# A minibinder against a PPM-type phosphatase domain

The surface this binder covers is a patchwork of loops and strands, with exposed hydrophobic side chains bordered by polar and charged ones. It belongs to a PPM-type phosphatase domain-containing protein from an Acidobacteriota bacterium.

Target: MAARHGQGSGRGQEAGGRLPARHPSGGRHHRDVRLQGGTLRSGGFSRPYKGLSICGDSFLIEEREGETLAAVIDGLGHGYESSVAAGRAVEVIREFADLSVGPLLLRVHQELRPTRGAAVGLMKIDQDGKGEFCGIGNIEVQALNGTPPSVFCLAGIVGHNLRTSKVMPVAMKPGDIYCLMSDGISTRGNLKSCLPGAPETVARRIVEHWGKDHDDATAVVLVYGEKPS

Starting binder: MEELYEIHDSVFKKAQDEILKKYMPGYSKDTGKPDSDKGKVKPEKEDELFKELRKLNKKKNKLRQRLNDLEEKLEK

The binder has two helices joined by a long loop. Helix 1 lies against target Arg188, the loop reaches Ala155, Ile157, Asn161 and Arg163, and helix 2 runs from Thr164 across Phe152 to Asn190. The binder has 76 residues, so higher numbers always mean the target.

Every structure here, and every gain, loss or tie, is a computational estimate rather than a measurement. Each mutant is made from the running best and compared with it.

## Y27N/E46Y/F50Y

Binder Tyr27 grazes target Ala155 and Arg163, Glu46 hydrogen-bonds to Thr164, and Phe50 rests on Leu154, Thr164 and Lys166. With all three replaced, the mutant ranks far worse and cannot be placed reliably on the target. We cannot assign the damage to any one change.

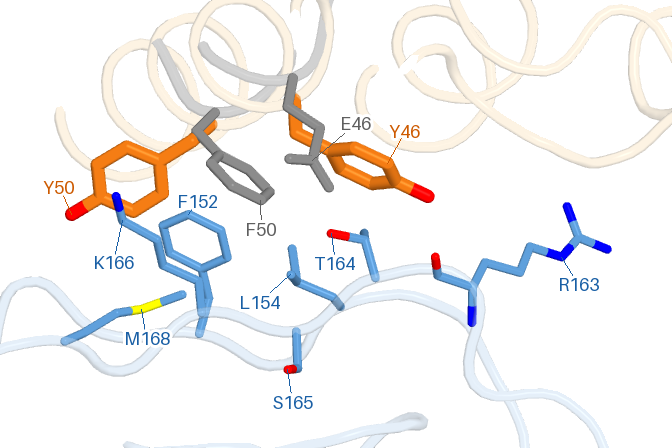
F50Y and E46Y overlaid on the earlier pose near target Leu154, Thr164 and Lys166, with old side chains gray, new ones orange and the target blue. Dashes in these pictures mark polar contacts in a single prediction; only those that persist from model to model count as bonds in the text.

## S10K/K14G/D37E/N57A

Binder Ser10 and Lys14 have no lasting target contacts, Asp37 brushes Asn161, and Asn57 lies against Phe152. This mutant underperforms in silico. Ala57 scarcely reaches Phe152, and binder Gln65 leaves Pro148. Glycine may also loosen helix 1, but the causes are entangled.

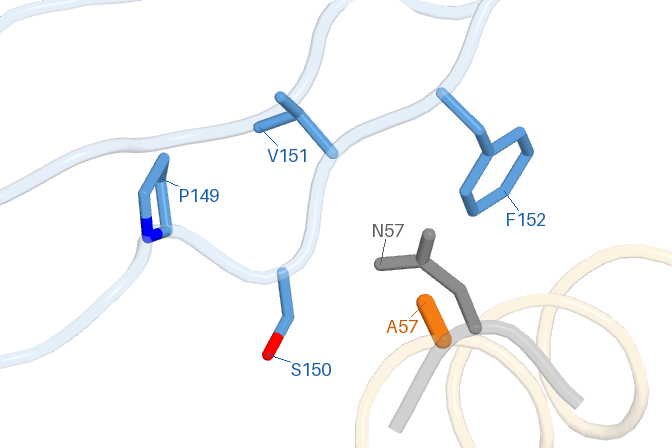
N57A beside target Val151 and Phe152.

## S28N

Ser28 sits in the binder's loop, with no steady hold on the target. Asparagine here ranks far worse. It makes no lasting contact either, yet the binder shifts, separating Glu2 from target Arg188 and Glu46 from Thr164. Perhaps this position helps set the loop's shape.

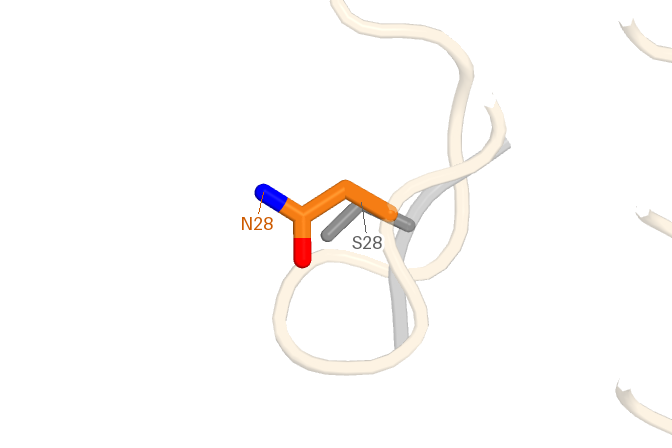
S28N, with no target residue near enough to draw.

## P34F

In the same loop, Pro34 rests on target Ile157. The phenylalanine mutant outperforms the starting design in silico and becomes the running best. Phe34 lies against Ala155, Asn161 and Arg163, and its backbone hydrogen-bonds to Asn161. Binder Lys33 now covers Ile157, and Tyr27 settles on Ala155. The broad ring probably fills space that proline left open.

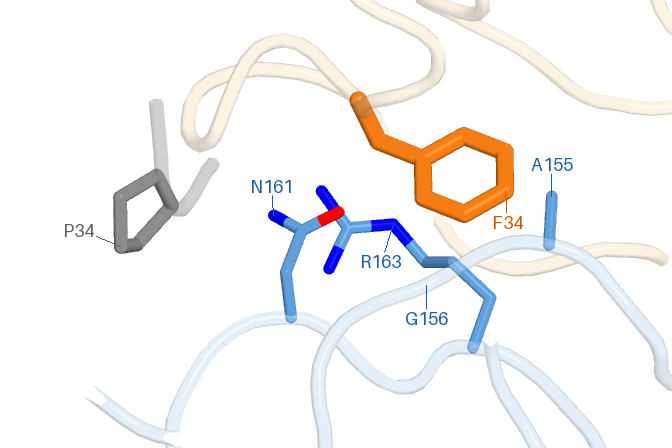
P34F near target Ala155, Asn161 and Arg163, with the old binder overlaid on the new pose.

## E2D/R64E/N68D/E71N

Binder Glu2 touches target Arg188. Arg64 lies on Gln142 and bonds to the Thr187 backbone, while Asn68 and Glu71 meet Asn190. The combination ranks far worse, with no dependable pose. Reversing the charge at 64, near target Glu140, is one suspect, though untested alone.

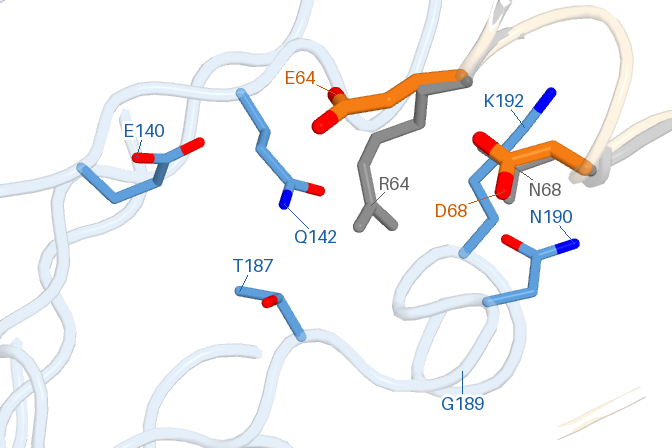
R64E and N68D overlaid on the earlier pose near target Glu140, Gln142, Thr187 and Asn190.

## Y5H/E6S/F34L/F50N

Binder Tyr5 lies on target Arg188 and Gly189, Glu6 forms a salt bridge with Arg188, Phe34 covers Ala155, Asn161 and Arg163, and Phe50 touches Lys166. The mutant underperforms badly, and its placement is uncertain. Weakening both helices and the loop together plausibly leaves too little to anchor it.

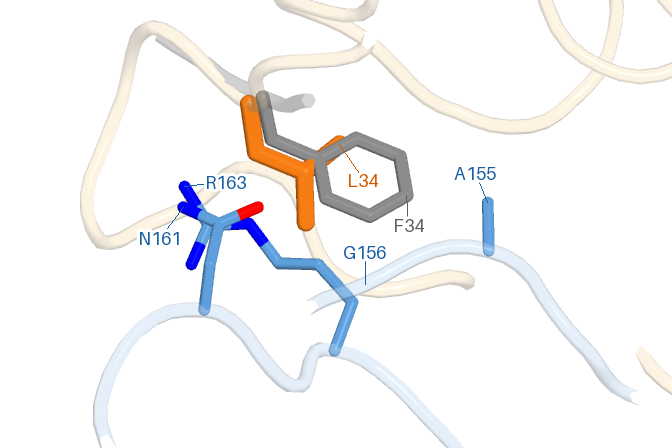
F34L overlaid on the earlier pose near target Ala155, Asn161 and Arg163.

## G32R/S36F/R54L

Binder Gly32 skims target Ala155 and Gly156, Ser36 skims Arg163, and Arg54 rests on Phe152. The ranking holds about level, so the running best stands. Phe36 gains contact with Asn161 and Arg163, and Leu54 with Ser150. Losses elsewhere, including Glu46's bond to Thr164, may cancel those gains.

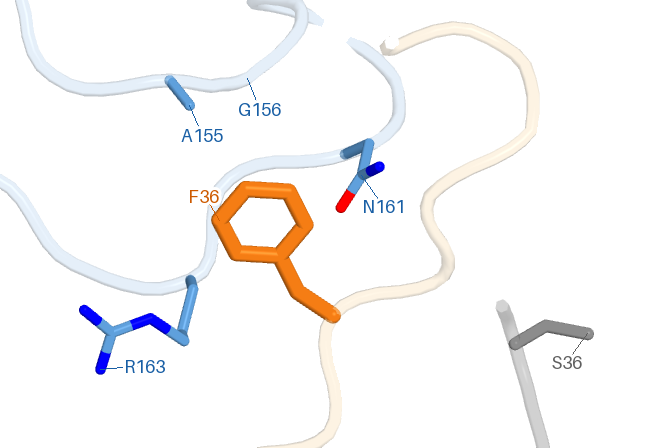
S36F near target Asn161 and Arg163, with the old binder overlaid on the new pose.

## G39D

Gly39, in the binder's loop, only just reaches target Arg163. Aspartate ranks worse, although it lies against that arginine and binder Asn57 gains a bond to the Val151 backbone. The contacts do not explain this; the loop may need glycine's flexibility.

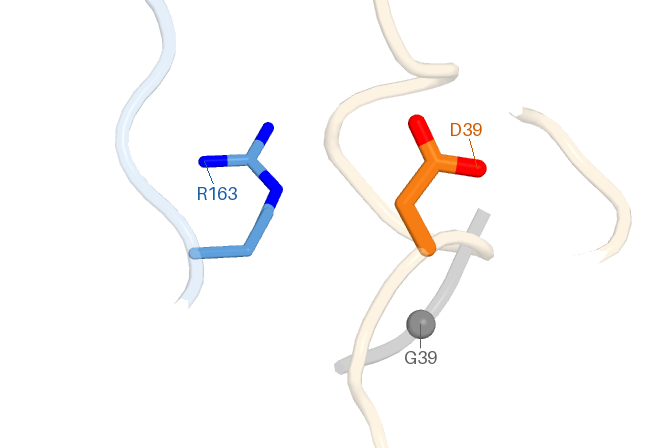
G39D beside target Arg163.

## L20Q/M24I/K33M/S36N

Binder Leu20 grazes target Ala155, Met24 and Ser36 graze Arg163, and Lys33 lies on Ile157. This mutant roughly ties and is not kept. Gln20 bonds to the Ala155 backbone, Ile24 rests on Arg163, and Met33 stays on Ile157. But Phe34 loses its bond to Asn161, so contacts seem merely traded.

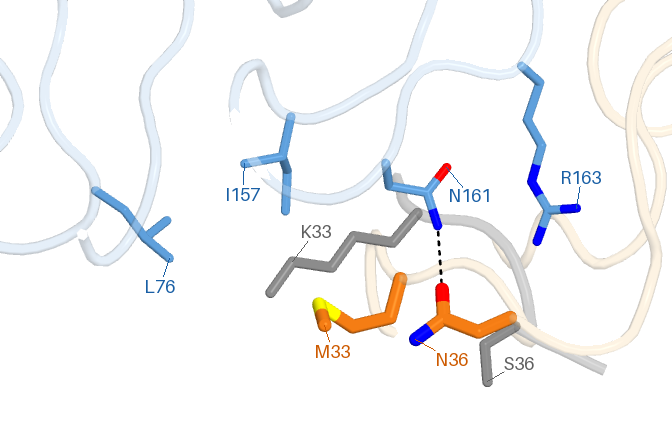
K33M and S36N near target Ile157, Asn161 and Arg163.

## E2K

Near the start of helix 1, binder Glu2 leans on target Arg188. Reversing its charge leaves the ranking essentially unchanged, and we keep glutamate. Lysine leans on the same arginine, suggesting that charge matters little at this position.

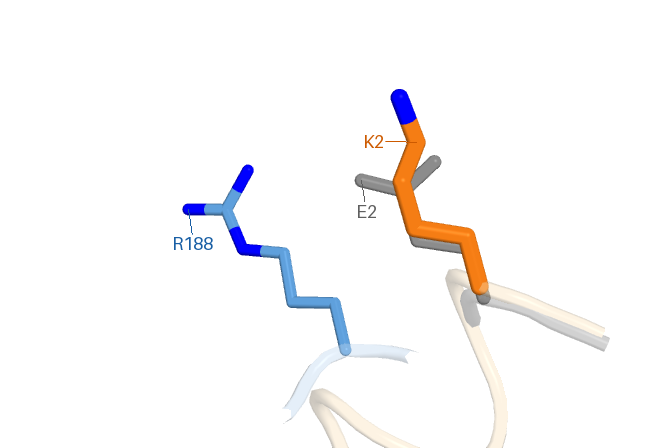
E2K beside target Arg188.

## K40D

Binder Lys40 lightly touches target Arg163 from the loop. With aspartate, the design underperforms in silico. Asp40 forms a salt bridge with Arg163, but Glu46 loses its bond to Thr164. The new charge pair may come at the expense of the surrounding fit.

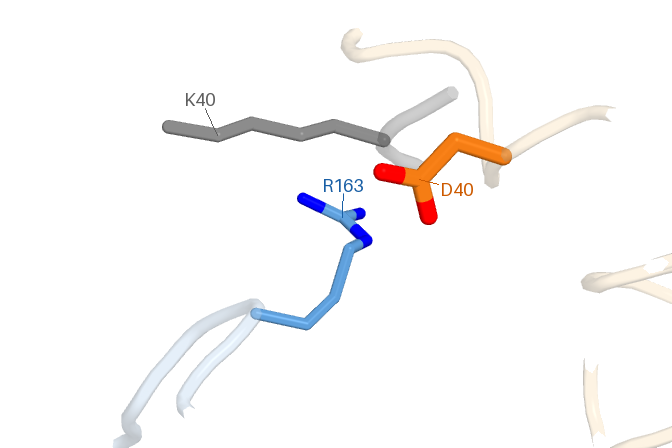
K40D beside target Arg163.

## Y5F/G32A/K38L/K40L

Binder Tyr5 rests on target Arg188 and Gly189, Gly32 skims Ala155 and Gly156, and Lys38 and Lys40 brush Arg163. The mutant ranks far worse. The binder shifts, with Leu38 reaching Gln110 and Leu40 reaching Leu106, while Glu6 loses its salt bridge to Arg188. The leucines may favor a competing placement, though neither is tested alone.

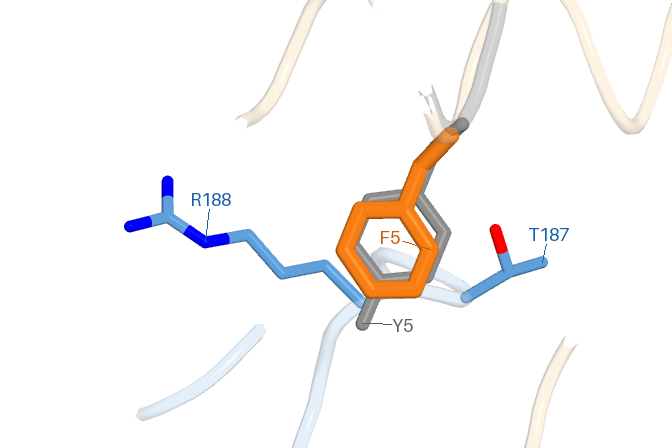
Y5F near target Thr187 and Arg188, with the old binder overlaid on the new pose.

## D47E/R54L/N57A/E71D

Along helix 2, binder Asp47 has no lasting contact, Arg54 and Asn57 lie on target Phe152, and Glu71 hydrogen-bonds to Asn190. This mutant ranks better, and all four changes carry forward. Leu54 rests on Ser150, Ala57 grazes Val151, and Asp71 still bonds to Asn190. In the loop, Gly32 gains a backbone bond to Gly156.

Smaller, less polar side chains may help the helix settle. Yet R54L has appeared in a tie and N57A in a loss, so no single change earns the credit.

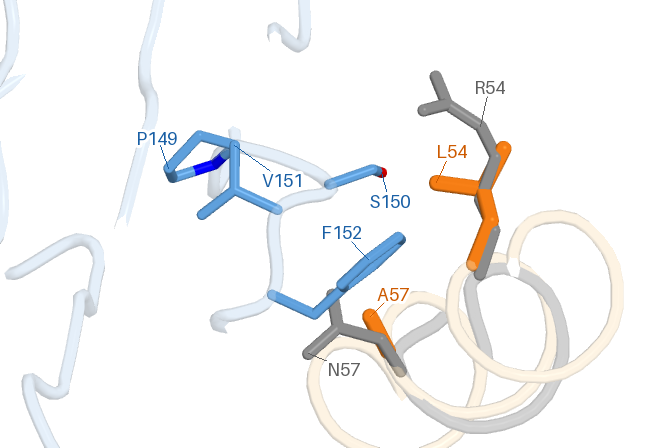
R54L and N57A near target Ser150, Val151 and Phe152.

## G32R/K33L/S36F

Binder Gly32 now bonds to the target's Gly156 backbone, Lys33 lies on Ile157, and Ser36 brushes Asn161. The mutant outperforms in silico and takes over as the running best. Arg32 gives up the backbone bond, but Leu33 spreads across Gly156, Ile157 and Asn161. Phe36 covers Asn161 and Arg163, bonding to the latter through its backbone.

Hydrophobic coverage is the likely benefit. G32R and S36F featured in an earlier tie, so Leu33 or the revised helix may make the difference.

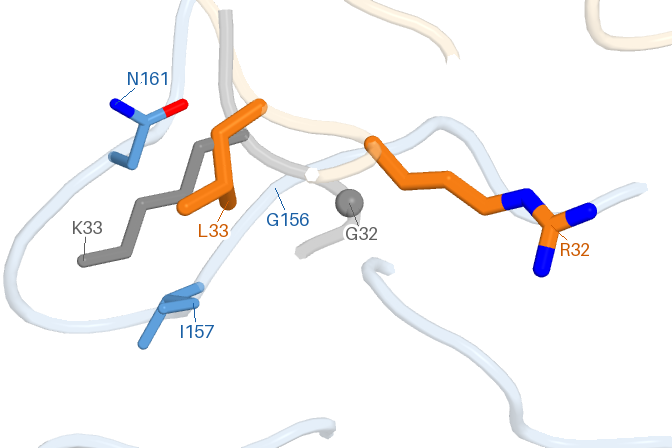
K33L and G32R near target Gly156, Ile157 and Asn161.

## F50Y

Binder Phe50 nestles against target Phe152, Leu154 and Lys166. Adding a hydroxyl ranks worse. Tyrosine keeps those neighbors and bonds to Thr164, but binder Met24 leaves Arg163 and Thr164, and Gln16 loses a bond to the Cys153 backbone. Accommodating the hydroxyl may disturb the wider fit.

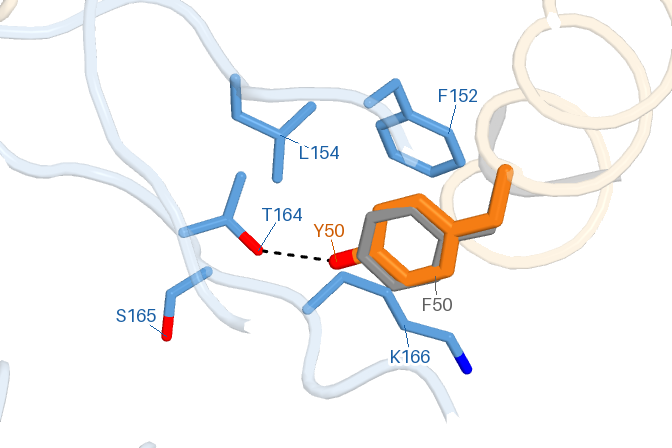
F50Y among target Phe152, Leu154, Thr164 and Lys166.

## E46N

Binder Glu46 hydrogen-bonds to target Thr164 from helix 2. Asparagine underperforms, even though the bond survives. Binder Met24 leaves Thr164, and Leu33 lifts off Gly156 and Ile157. Glutamate's reach or charge may help hold the arrangement together.

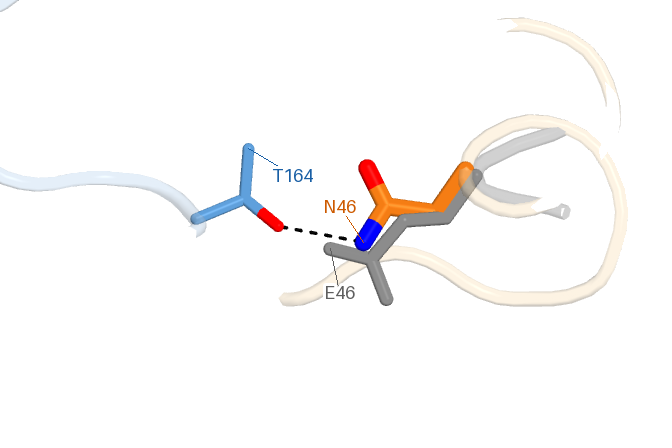
E46N beside target Thr164.

## A57S

Binder Ala57 makes only glancing contact with target Val151. The serine mutant ranks worse. Its hydroxyl bonds to the Val151 backbone, but Gln16 loses Cys153, and Met24 loses Arg163 and Thr164. A buried hydroxyl must shed water, and this bond may not repay the cost.

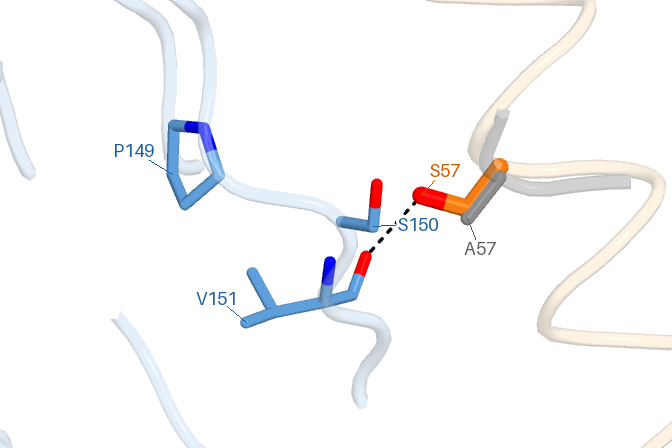
A57S near target Pro149, Ser150 and Val151.

## P25T/L33E/L53R/N68P

Binder Pro25 bonds through its backbone to target Arg163, Leu33 covers Gly156, Ile157 and Asn161, Leu53 lies on Phe152, and Asn68 on Asn190. This mutant underperforms by a wide margin. The binder moves, positions 25, 33 and 68 lose steady contact, and Tyr5 leaves Arg188, although Arg53 stays on Phe152. Charges at hydrophobic sites and a proline inside a helix could each contribute.

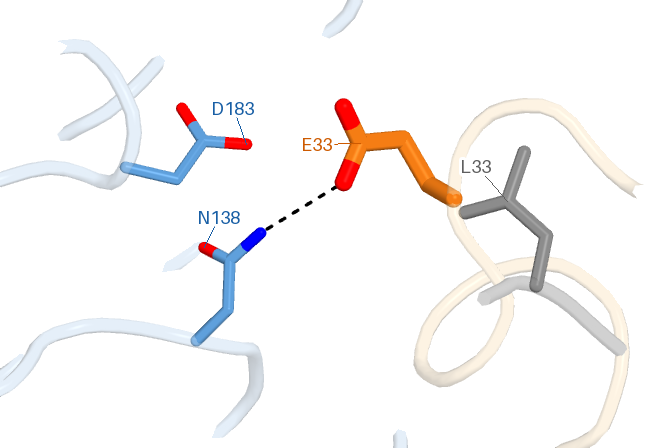
L33E with target Asn138 and Asp183, and the old binder overlaid on the new pose.

## What this target wants

The best design overall carries G32R/K33L/P34F/S36F/D47E/R54L/N57A/E71D. It ranks far better than the start, and its interface is predicted with confidence.

Final binder: MEELYEIHDSVFKKAQDEILKKYMPGYSKDTRLFDFDKGKVKPEKEEELFKELLKLAKKKNKLRQRLNDLDEKLEK

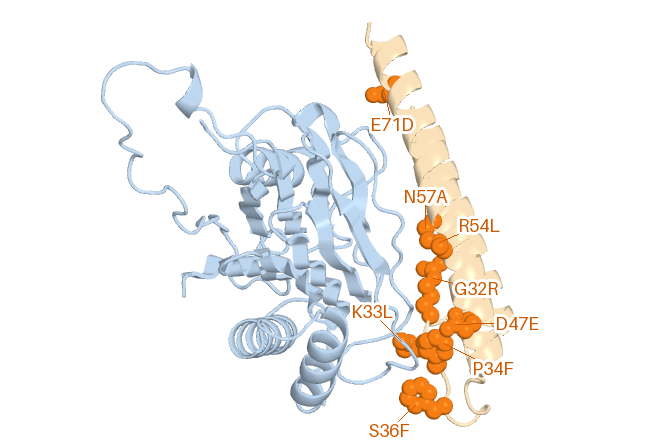
The final complex, with the target pale blue, the binder pale orange and changed side chains as orange spheres.

The predictions favor a binder loop that lays large hydrophobic side chains over target Ala155, Ile157, Asn161 and Arg163. Phe34 has the clearest support, while Leu33 and Phe36 arrive as part of a group. On helix 2, they favor phenylalanine over tyrosine at 50, glutamate over asparagine at 46, and alanine over serine at 57, with leucines at 53 and 54 resting on target Phe152 and Ser150.

Polar contacts complete the modelled interface: binder Glu6 with Arg188, Asp9 with Thr187, Lys60 with Glu140, Arg64 with the Thr187 backbone, and Glu72 with Lys192. These, and Tyr5's ring against Arg188, are not tested individually. Position 2 tolerates either charge.

The predictions argue against asparagine at binder position 28 and aspartate at 39 or 40, however inviting target Arg163 looks. Here an extra hydrogen bond or salt bridge repeatedly fails to improve the ranking when the surrounding contacts give way.